Designing a minibinder for an Aliarcobacter butzleri integrase

The target is a site-specific integrase from Aliarcobacter butzleri, possibly just one domain of it.

Target sequence: MKKKKFTKIRENITEVEYQKLLIYLNGKEDLTTNTKNNLRKTFILLFFTGMRVNEVKQLKIKDINIIFEKEELIIVTHKTRKERKLFFSKEAIKQIKKHFVFDDNSKDEDFIITTKGNPLKTPNSSTFIAKVNSFIQEVLGHRYSSHSFRAE

Starting binder, 93 residues: DILIEKIIKNFLKKRKQYKKIKKKYKKIYKKNGISDKKFKKDIKKIKKKIKKELTKDYKQIYKKDKKENKIKFSKKKKKFLEQAFRYLLLRLD

The two are predicted to dock like this:
Amino acid sequence: MKKKKFTKIRENITEVEYQKLLIYLNGKEDLTTNTKNNLRKTFILLFFTGMRVNEVKQLKIKDINIIFEKEELIIVTHKTRKERKLFFSKEAIKQIKKHFVFDDNSKDEDFIITTKGNPLKTPNSSTFIAKVNSFIQEVLGHRYSSHSFRAE
Amino acid sequence: DILIEKIIKNFLKKRKQYKKIKKKYKKIYKKNGISDKKFKKDIKKIKKKIKKELTKDYKQIYKKDKKENKIKFSKKKKKFLEQAFRYLLLRLD
């Protein structure tokens, strides 16, 4: 039996720290609009769902639609080829709906994390993960990373 | 740095109060058969009041911190704080 419930326990990232990340991201002048959008979507998903950065990067519009309809998603990890079933709380779904803007022209196979706004391309994983961690560390300090969002 | 965290903490406190009020109204209106349209209209008024209170709190936090810390904020820092507060107001829901 799969885990019944994602309990959102964040030992190292508080809601204050999460909001601080979003505020500093919004005010960052040396990032492109596309990069800001990618990071914003990532922080929302990390905070409310407990997903990993590489899992967020793989998401497509069709996956978001499944999350909205079924409150769950099956993903496949690249490293182990194992399936991982994720459960999404109603609050997480509410936050995604509120803060993710979807174009009426969006297609099922479009990525949500894109290269230069191209919905058919997603950034290199190691480069994107480094960018996420670099920004987290800039705002919160060197002891923080994307793993600080995950419950232990 | 500490000032932005005080602003965020106050926002989260008021947002929690607003969510509790919204939940209470939803329960009462559902029990009494009141329309969703009336509910949304009344919640919009409450949200406007909370935003007004948040703006007052922000000004007080800013003034108190400026006085206590003896540090004059640059125009750039003042602009950043105002943008941060406006960003938070948009996320009240």

The site spans two helical stretches of the target: one carries V16, I23 and Y24 among charged and polar neighbors, and the other presents E91, K94, Q95, K98 and H99. Every structure and binding outcome here comes from computation, and none is measured. Each candidate is made from the current lead, initially the starting binder, and compared with it.

1. We change the binder's D to P at position 1, Y to I at 87 and L to Y at 88. D1 forms a salt bridge with target K20, Y87 lies against target L22, I23 and N26, and L88 also meets I23. Is the target held more firmly? Prediction: No, less firmly. The bridge disappears and I87 only grazes target N26, although Y88 keeps touching target I23 and hydrogen-bonds to Q19. That bond probably cannot offset the lost contacts.

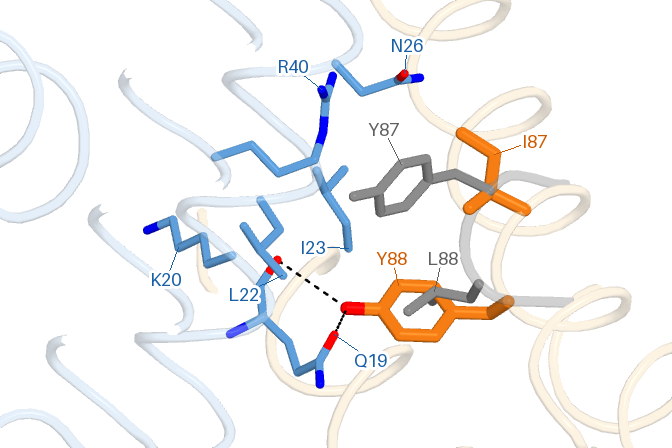
L to Y at 88 and Y to I at 87 near target Q19, I23 and N26, with old side chains gray, new ones orange and target residues blue. These views use one predicted model apiece and draw its polar contacts as dashes; some don't hold up in repeat predictions, and the text doesn't count them.

2. Take I to L at position 4, E to P at 5, A to E at 84 and R to K at 91. I4 grazes target K20 and Y24, E5 touches target V16 and pairs with K20, A84 meets target I23, and R91 hydrogen-bonds to target H99. Better binding or worse? Prediction: Far worse. No reliable bound arrangement emerges. Proline may disturb the first helix, and glutamate would put charge against a nonpolar surface.

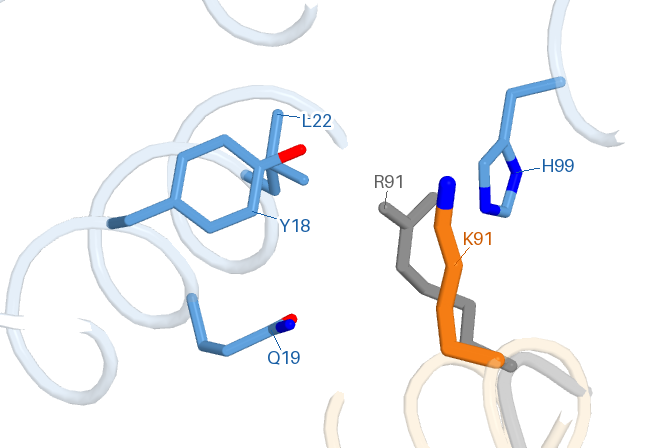
R to K at 91, overlaid on the earlier pose, near target Q19 and H99.

3. Consider D to G at position 1, F to S at 80, L to V at 88 and R to P at 91. The old residues touch target K20, I23, Y24 and H99. Is affinity gained or lost? Prediction: A large loss. The binder shifts, V88 has no lasting contact, and the other replacements only brush the target. Smaller side chains likely uncover target I23, while proline may distort the third helix.

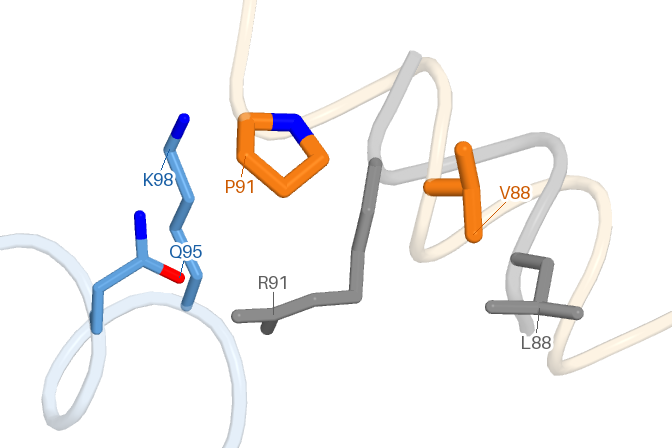
R to P at 91 and L to V at 88 near target Q95 and K98, with the old binder overlaid on the new pose.

4. Try E to P at position 5, L to F at 12 and Y to K at 87. E5 pairs with target K20, L12 rests on target E15 and V16, and Y87 covers target L22, I23 and N26. Does the target get a stronger partner? Prediction: No, a much weaker one. Its placement is uncertain, plausibly because both contacting helices are disturbed at once.

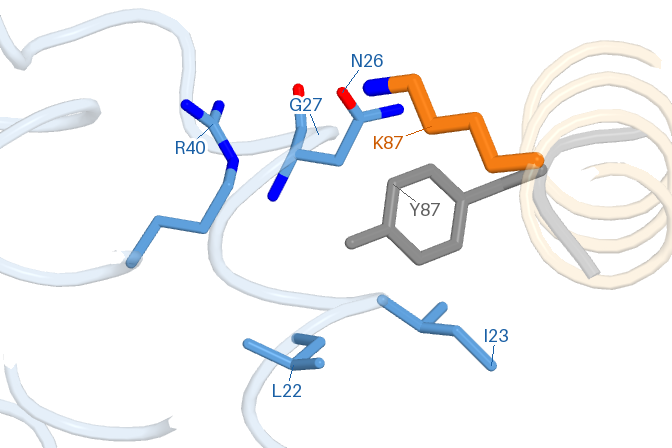
Y to K at 87, overlaid on the earlier pose, near target L22, I23 and N26.

5. Here we change R to M at position 15, K to Q at 19, F to K at 80 and R to I at 91. R15 and K19 pair with target E15 and E91, F80 covers target I23 and Y24, and R91 meets target H99. A weaker or stronger partner? Prediction: Much weaker, it appears. No dependable complex forms, perhaps because salt bridges and aromatic packing are removed together.

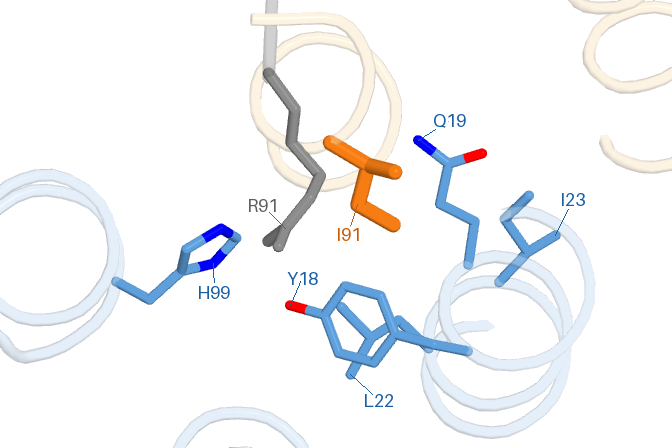
R to I at 91 near target Q19, L22 and H99.

6. Take D to E at position 1, L to Y at 12, R to M at 15 and A to S at 84. The originals contact target K20, E15, V16 and I23. Any binding penalty? Prediction: Yes, a heavy one. The new contacts cannot be assigned. Tyrosine may be too bulky beside target V16, and serine too polar for target I23.

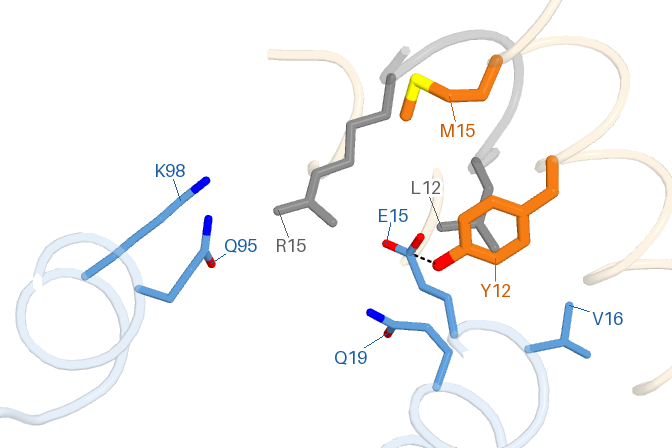
L to Y at 12 and R to M at 15 near target E15, V16 and K98.

7. Now change Y to F at position 18 and Y to F at 87. The binder's Y18 has no lasting target contact, while Y87 lies on target L22, I23 and N26. Is the grip firmer? Prediction: Yes, firmer, and this becomes the current lead. F87 keeps those neighbors, and F18 stays off the interface. A ring without its hydroxyl may suit this largely nonpolar patch, though either replacement could be responsible. Binder R15 also loses its proximity to like-charged target K98, but candidate 1 shares that change.

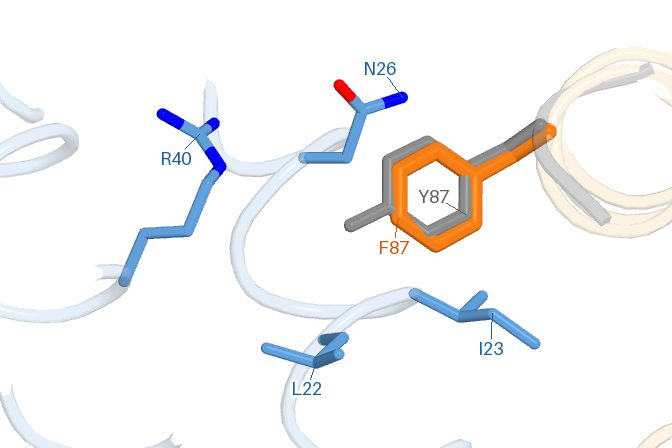
Y to F at 87 near target L22, I23 and N26.

8. Consider I to L at position 8, R to Q at 91, L to M at 92 and D to E at 93. I8 nestles among target V16, Q19, K20 and I23, R91 bonds to target H99, L92 grazes target K98, and D93 pairs with that lysine. Does binding improve or drop? Prediction: It drops. L8 keeps the same neighbors and Q91 hydrogen-bonds to target Q19 and K98, but M92 loses contact and E93 touches K98 without a salt bridge. Binder E5 also leaves target V16. These losses may outweigh the new bonds.

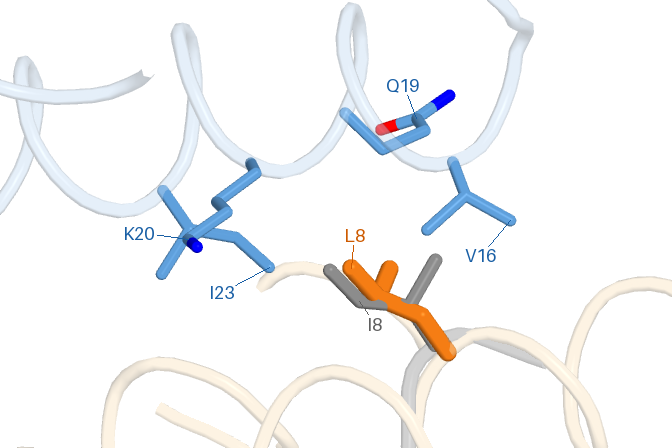
I to L at 8 among target V16, Q19, K20 and I23.

9. Try I to G at position 4, F to L at 80, R to S at 91 and D to S at 93. I4 grazes target K20 and Y24, F80 rests on that tyrosine, and R91 and D93 engage target H99 and K98. Which way does affinity move? Prediction: Sharply down. The binder finds no convincing placement, possibly because smaller side chains give up contacts at both ends of the site.

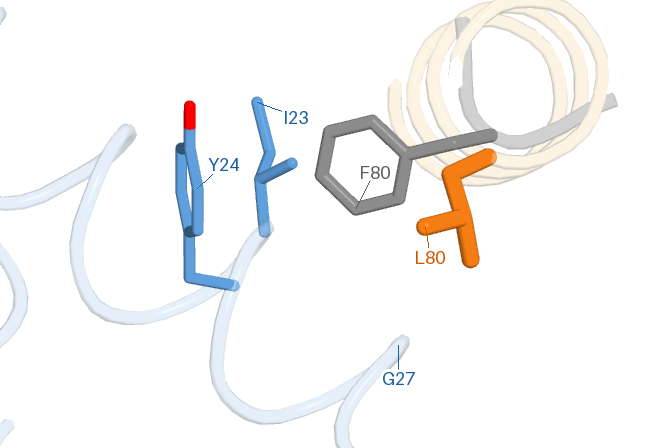
F to L at 80, overlaid on the earlier pose, near target I23 and Y24.

10. We change D to N at position 1, A to T at 84 and R to Y at 91. In the current lead, D1 only brushes target K20 and Y24, A84 meets target I23, and R91 bonds to target H99. Is this a stronger partner? Prediction: No, a far weaker one. The bound geometry is unresolved, though branched threonine or a rigid tyrosine ring could crowd the interface.

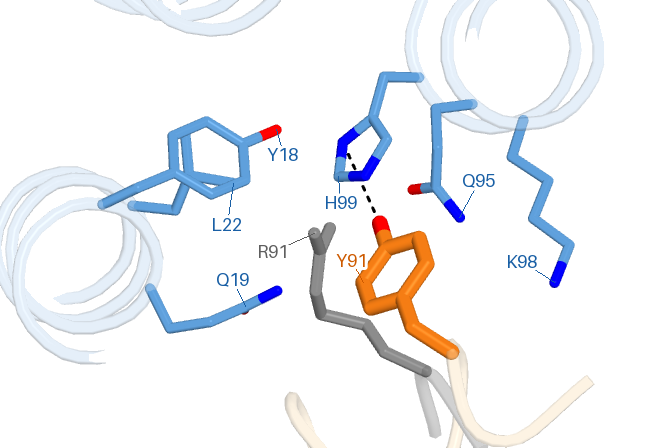
R to Y at 91 near target Q95, K98 and H99.

11. Take D to S at position 1, I to R at 2, K to E at 9 and R to N at 91. D1 brushes the target, I2 has no lasting contact, K9 rests on target V16, and R91 bonds to target H99. Weaker or stronger? Prediction: Stronger, it appears, and all four replacements carry forward. N91 keeps the hydrogen bond, E9 grazes V16, and S1 and R2 stay clear. Binder I4 and E5 gain packing against target Y24 and K20, and R15 pairs with target E91. The benefit may therefore come indirectly, from a better-seated first helix.

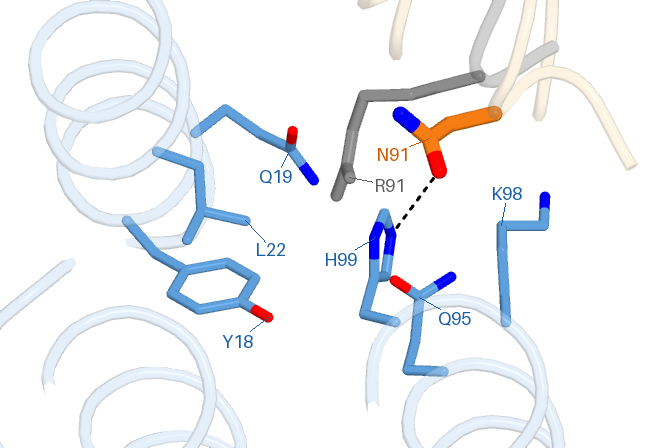
R to N at 91 near target Q95, K98 and H99.

12. Consider K to L at position 19, K to V at 66 and L to I at 89. Only K19 steadily engages the target, through a salt bridge with its E91. Any cost to binding? Prediction: None; it is a bonus, and this becomes the current lead. L19 grazes target K94, while V66 and I89 remain off the interface. Binder D93 gains a salt bridge with K94, which may help, yet R15 approaches that same positive charge and loses its bridge to target E15. The contacts do not fully explain the gain.

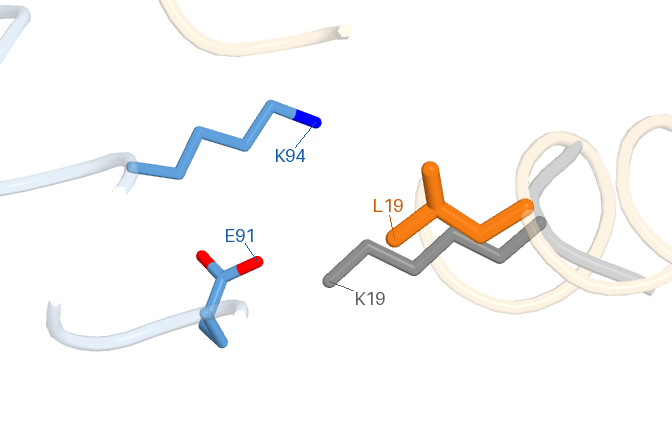
K to L at 19 near target E91 and K94.

13. Try E to D at position 5, R to H at 15, F to T at 80 and N to H at 91. E5 and R15 pair with target K20 and E91, F80 covers target I23 and Y24, and N91 now hydrogen-bonds to target Q95 and K98. Does it bind better or worse? Prediction: Far worse. No trustworthy pose results. Shorter side chains may miss their charged partners, and threonine offers less nonpolar surface than phenylalanine.

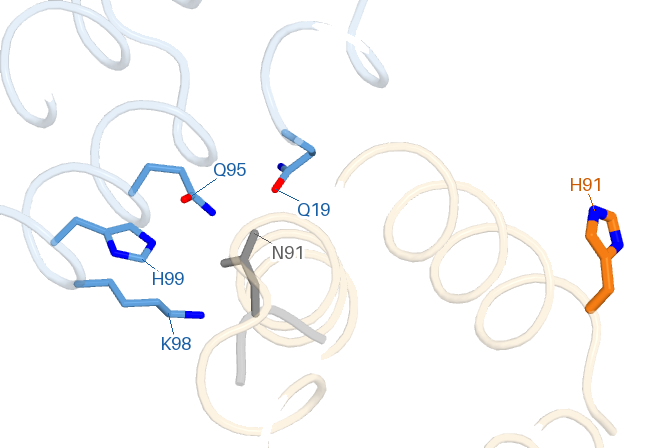
N to H at 91, overlaid on the earlier pose, near target Q95, K98 and H99.

14. Here we change I to R at position 4 and E to Y at 5. I4 skims target K20 and Y24, while E5 touches target V16 and pairs with K20. Is affinity likely to rise or fall? Prediction: Likely to fall steeply. The binder cannot be placed with confidence. Removing a negative charge and adding a positive one beside target K20 may turn attraction into repulsion.

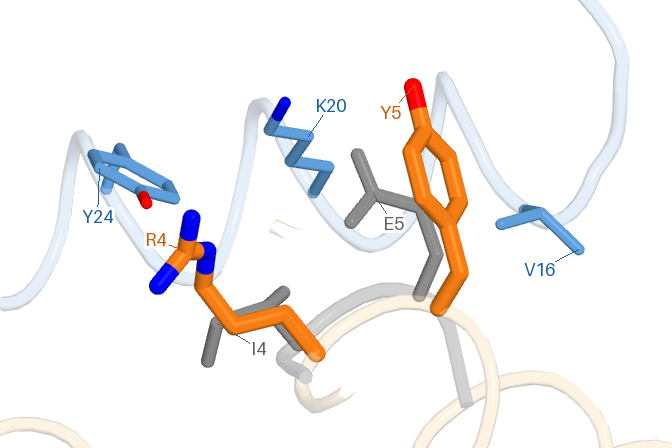
I to R at 4 and E to Y at 5, overlaid on the earlier pose, near target V16, K20 and Y24.

15. Take E to L at position 5 and L to M at 12. Both originals touch target V16, with E5 also bridging to target K20 and L12 meeting target E15. Does the target gain a stronger partner? Prediction: No, a much weaker one. L5 only skims V16 and K20, M12 retains just E15, and binder E9 also slips off V16. Binder F80 adds contact with target G27, apparently too little to replace the lost bridge and packing.

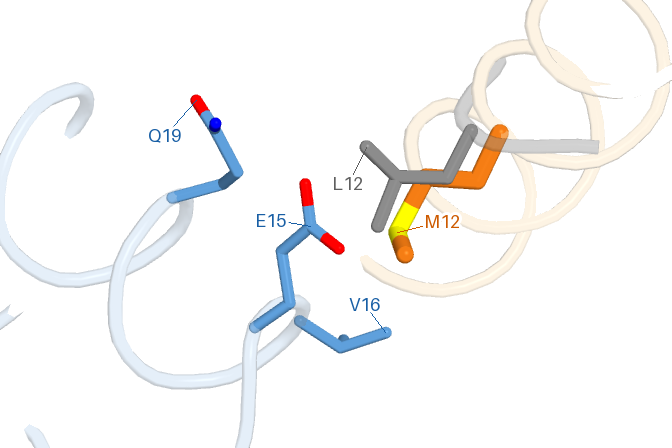
L to M at 12 near target E15, V16 and Q19.

16. Consider I to L at position 4 and N to E at 32. I4 skims target K20 and Y24, and N32 has no lasting contact. Is this partner weaker or stronger? Prediction: Apparently neither, so the current lead stays. L4 settles against target I23 and Y24, E32 remains off the interface, and binder E9 leaves target V16. The gain and loss may cancel.

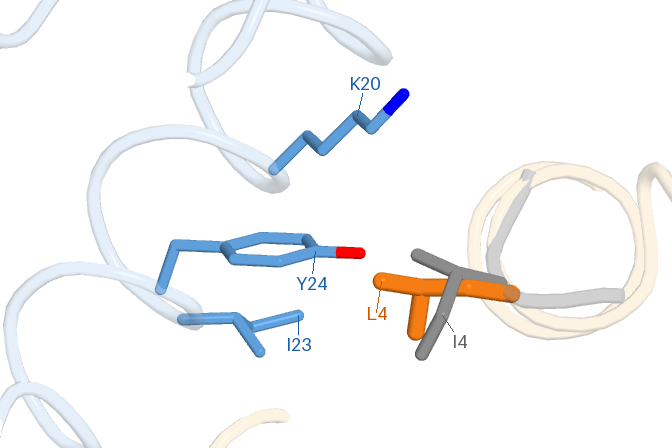
I to L at 4 near target K20, I23 and Y24.

The best design is candidate 12, which also carries the replacements of candidates 7 and 11. Its interface is modelled with confidence, and it is predicted to bind far better than the starting binder.

Final sequence: SRLIEKIIENFLKKRKQFLKIKKKYKKIYKKNGISDKKFKKDIKKIKKKIKKELTKDYKQIYKKDVKENKIKFSKKKKKFLEQAFRFLILNLD

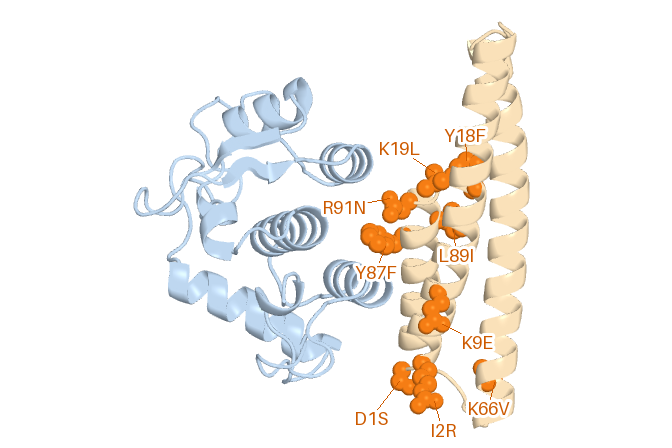
The final complex, with the target pale blue, the binder pale orange and side chains that differ from the start as orange spheres.

What, then, does this target want? Every candidate combines replacements, so preferences at single positions are inferences. The predictions favor nonpolar cover over target V16, L22, I23 and Y24, supplied by binder I8, L12 and L88, a small alanine at 84, and phenylalanine rings at 80 and 87. Around that core they favor glutamate at 5 for target K20, arginine at 15 for target E91, aspartate at 93 for target K94, and a compact, hydrogen-bonding asparagine at 91 for target Q95 and K98. They disfavor designs that lose either ring, replace E5 or R15, swap the leucine at 12 or 88, put a larger or polar residue at 84, or introduce proline into the contacting helices.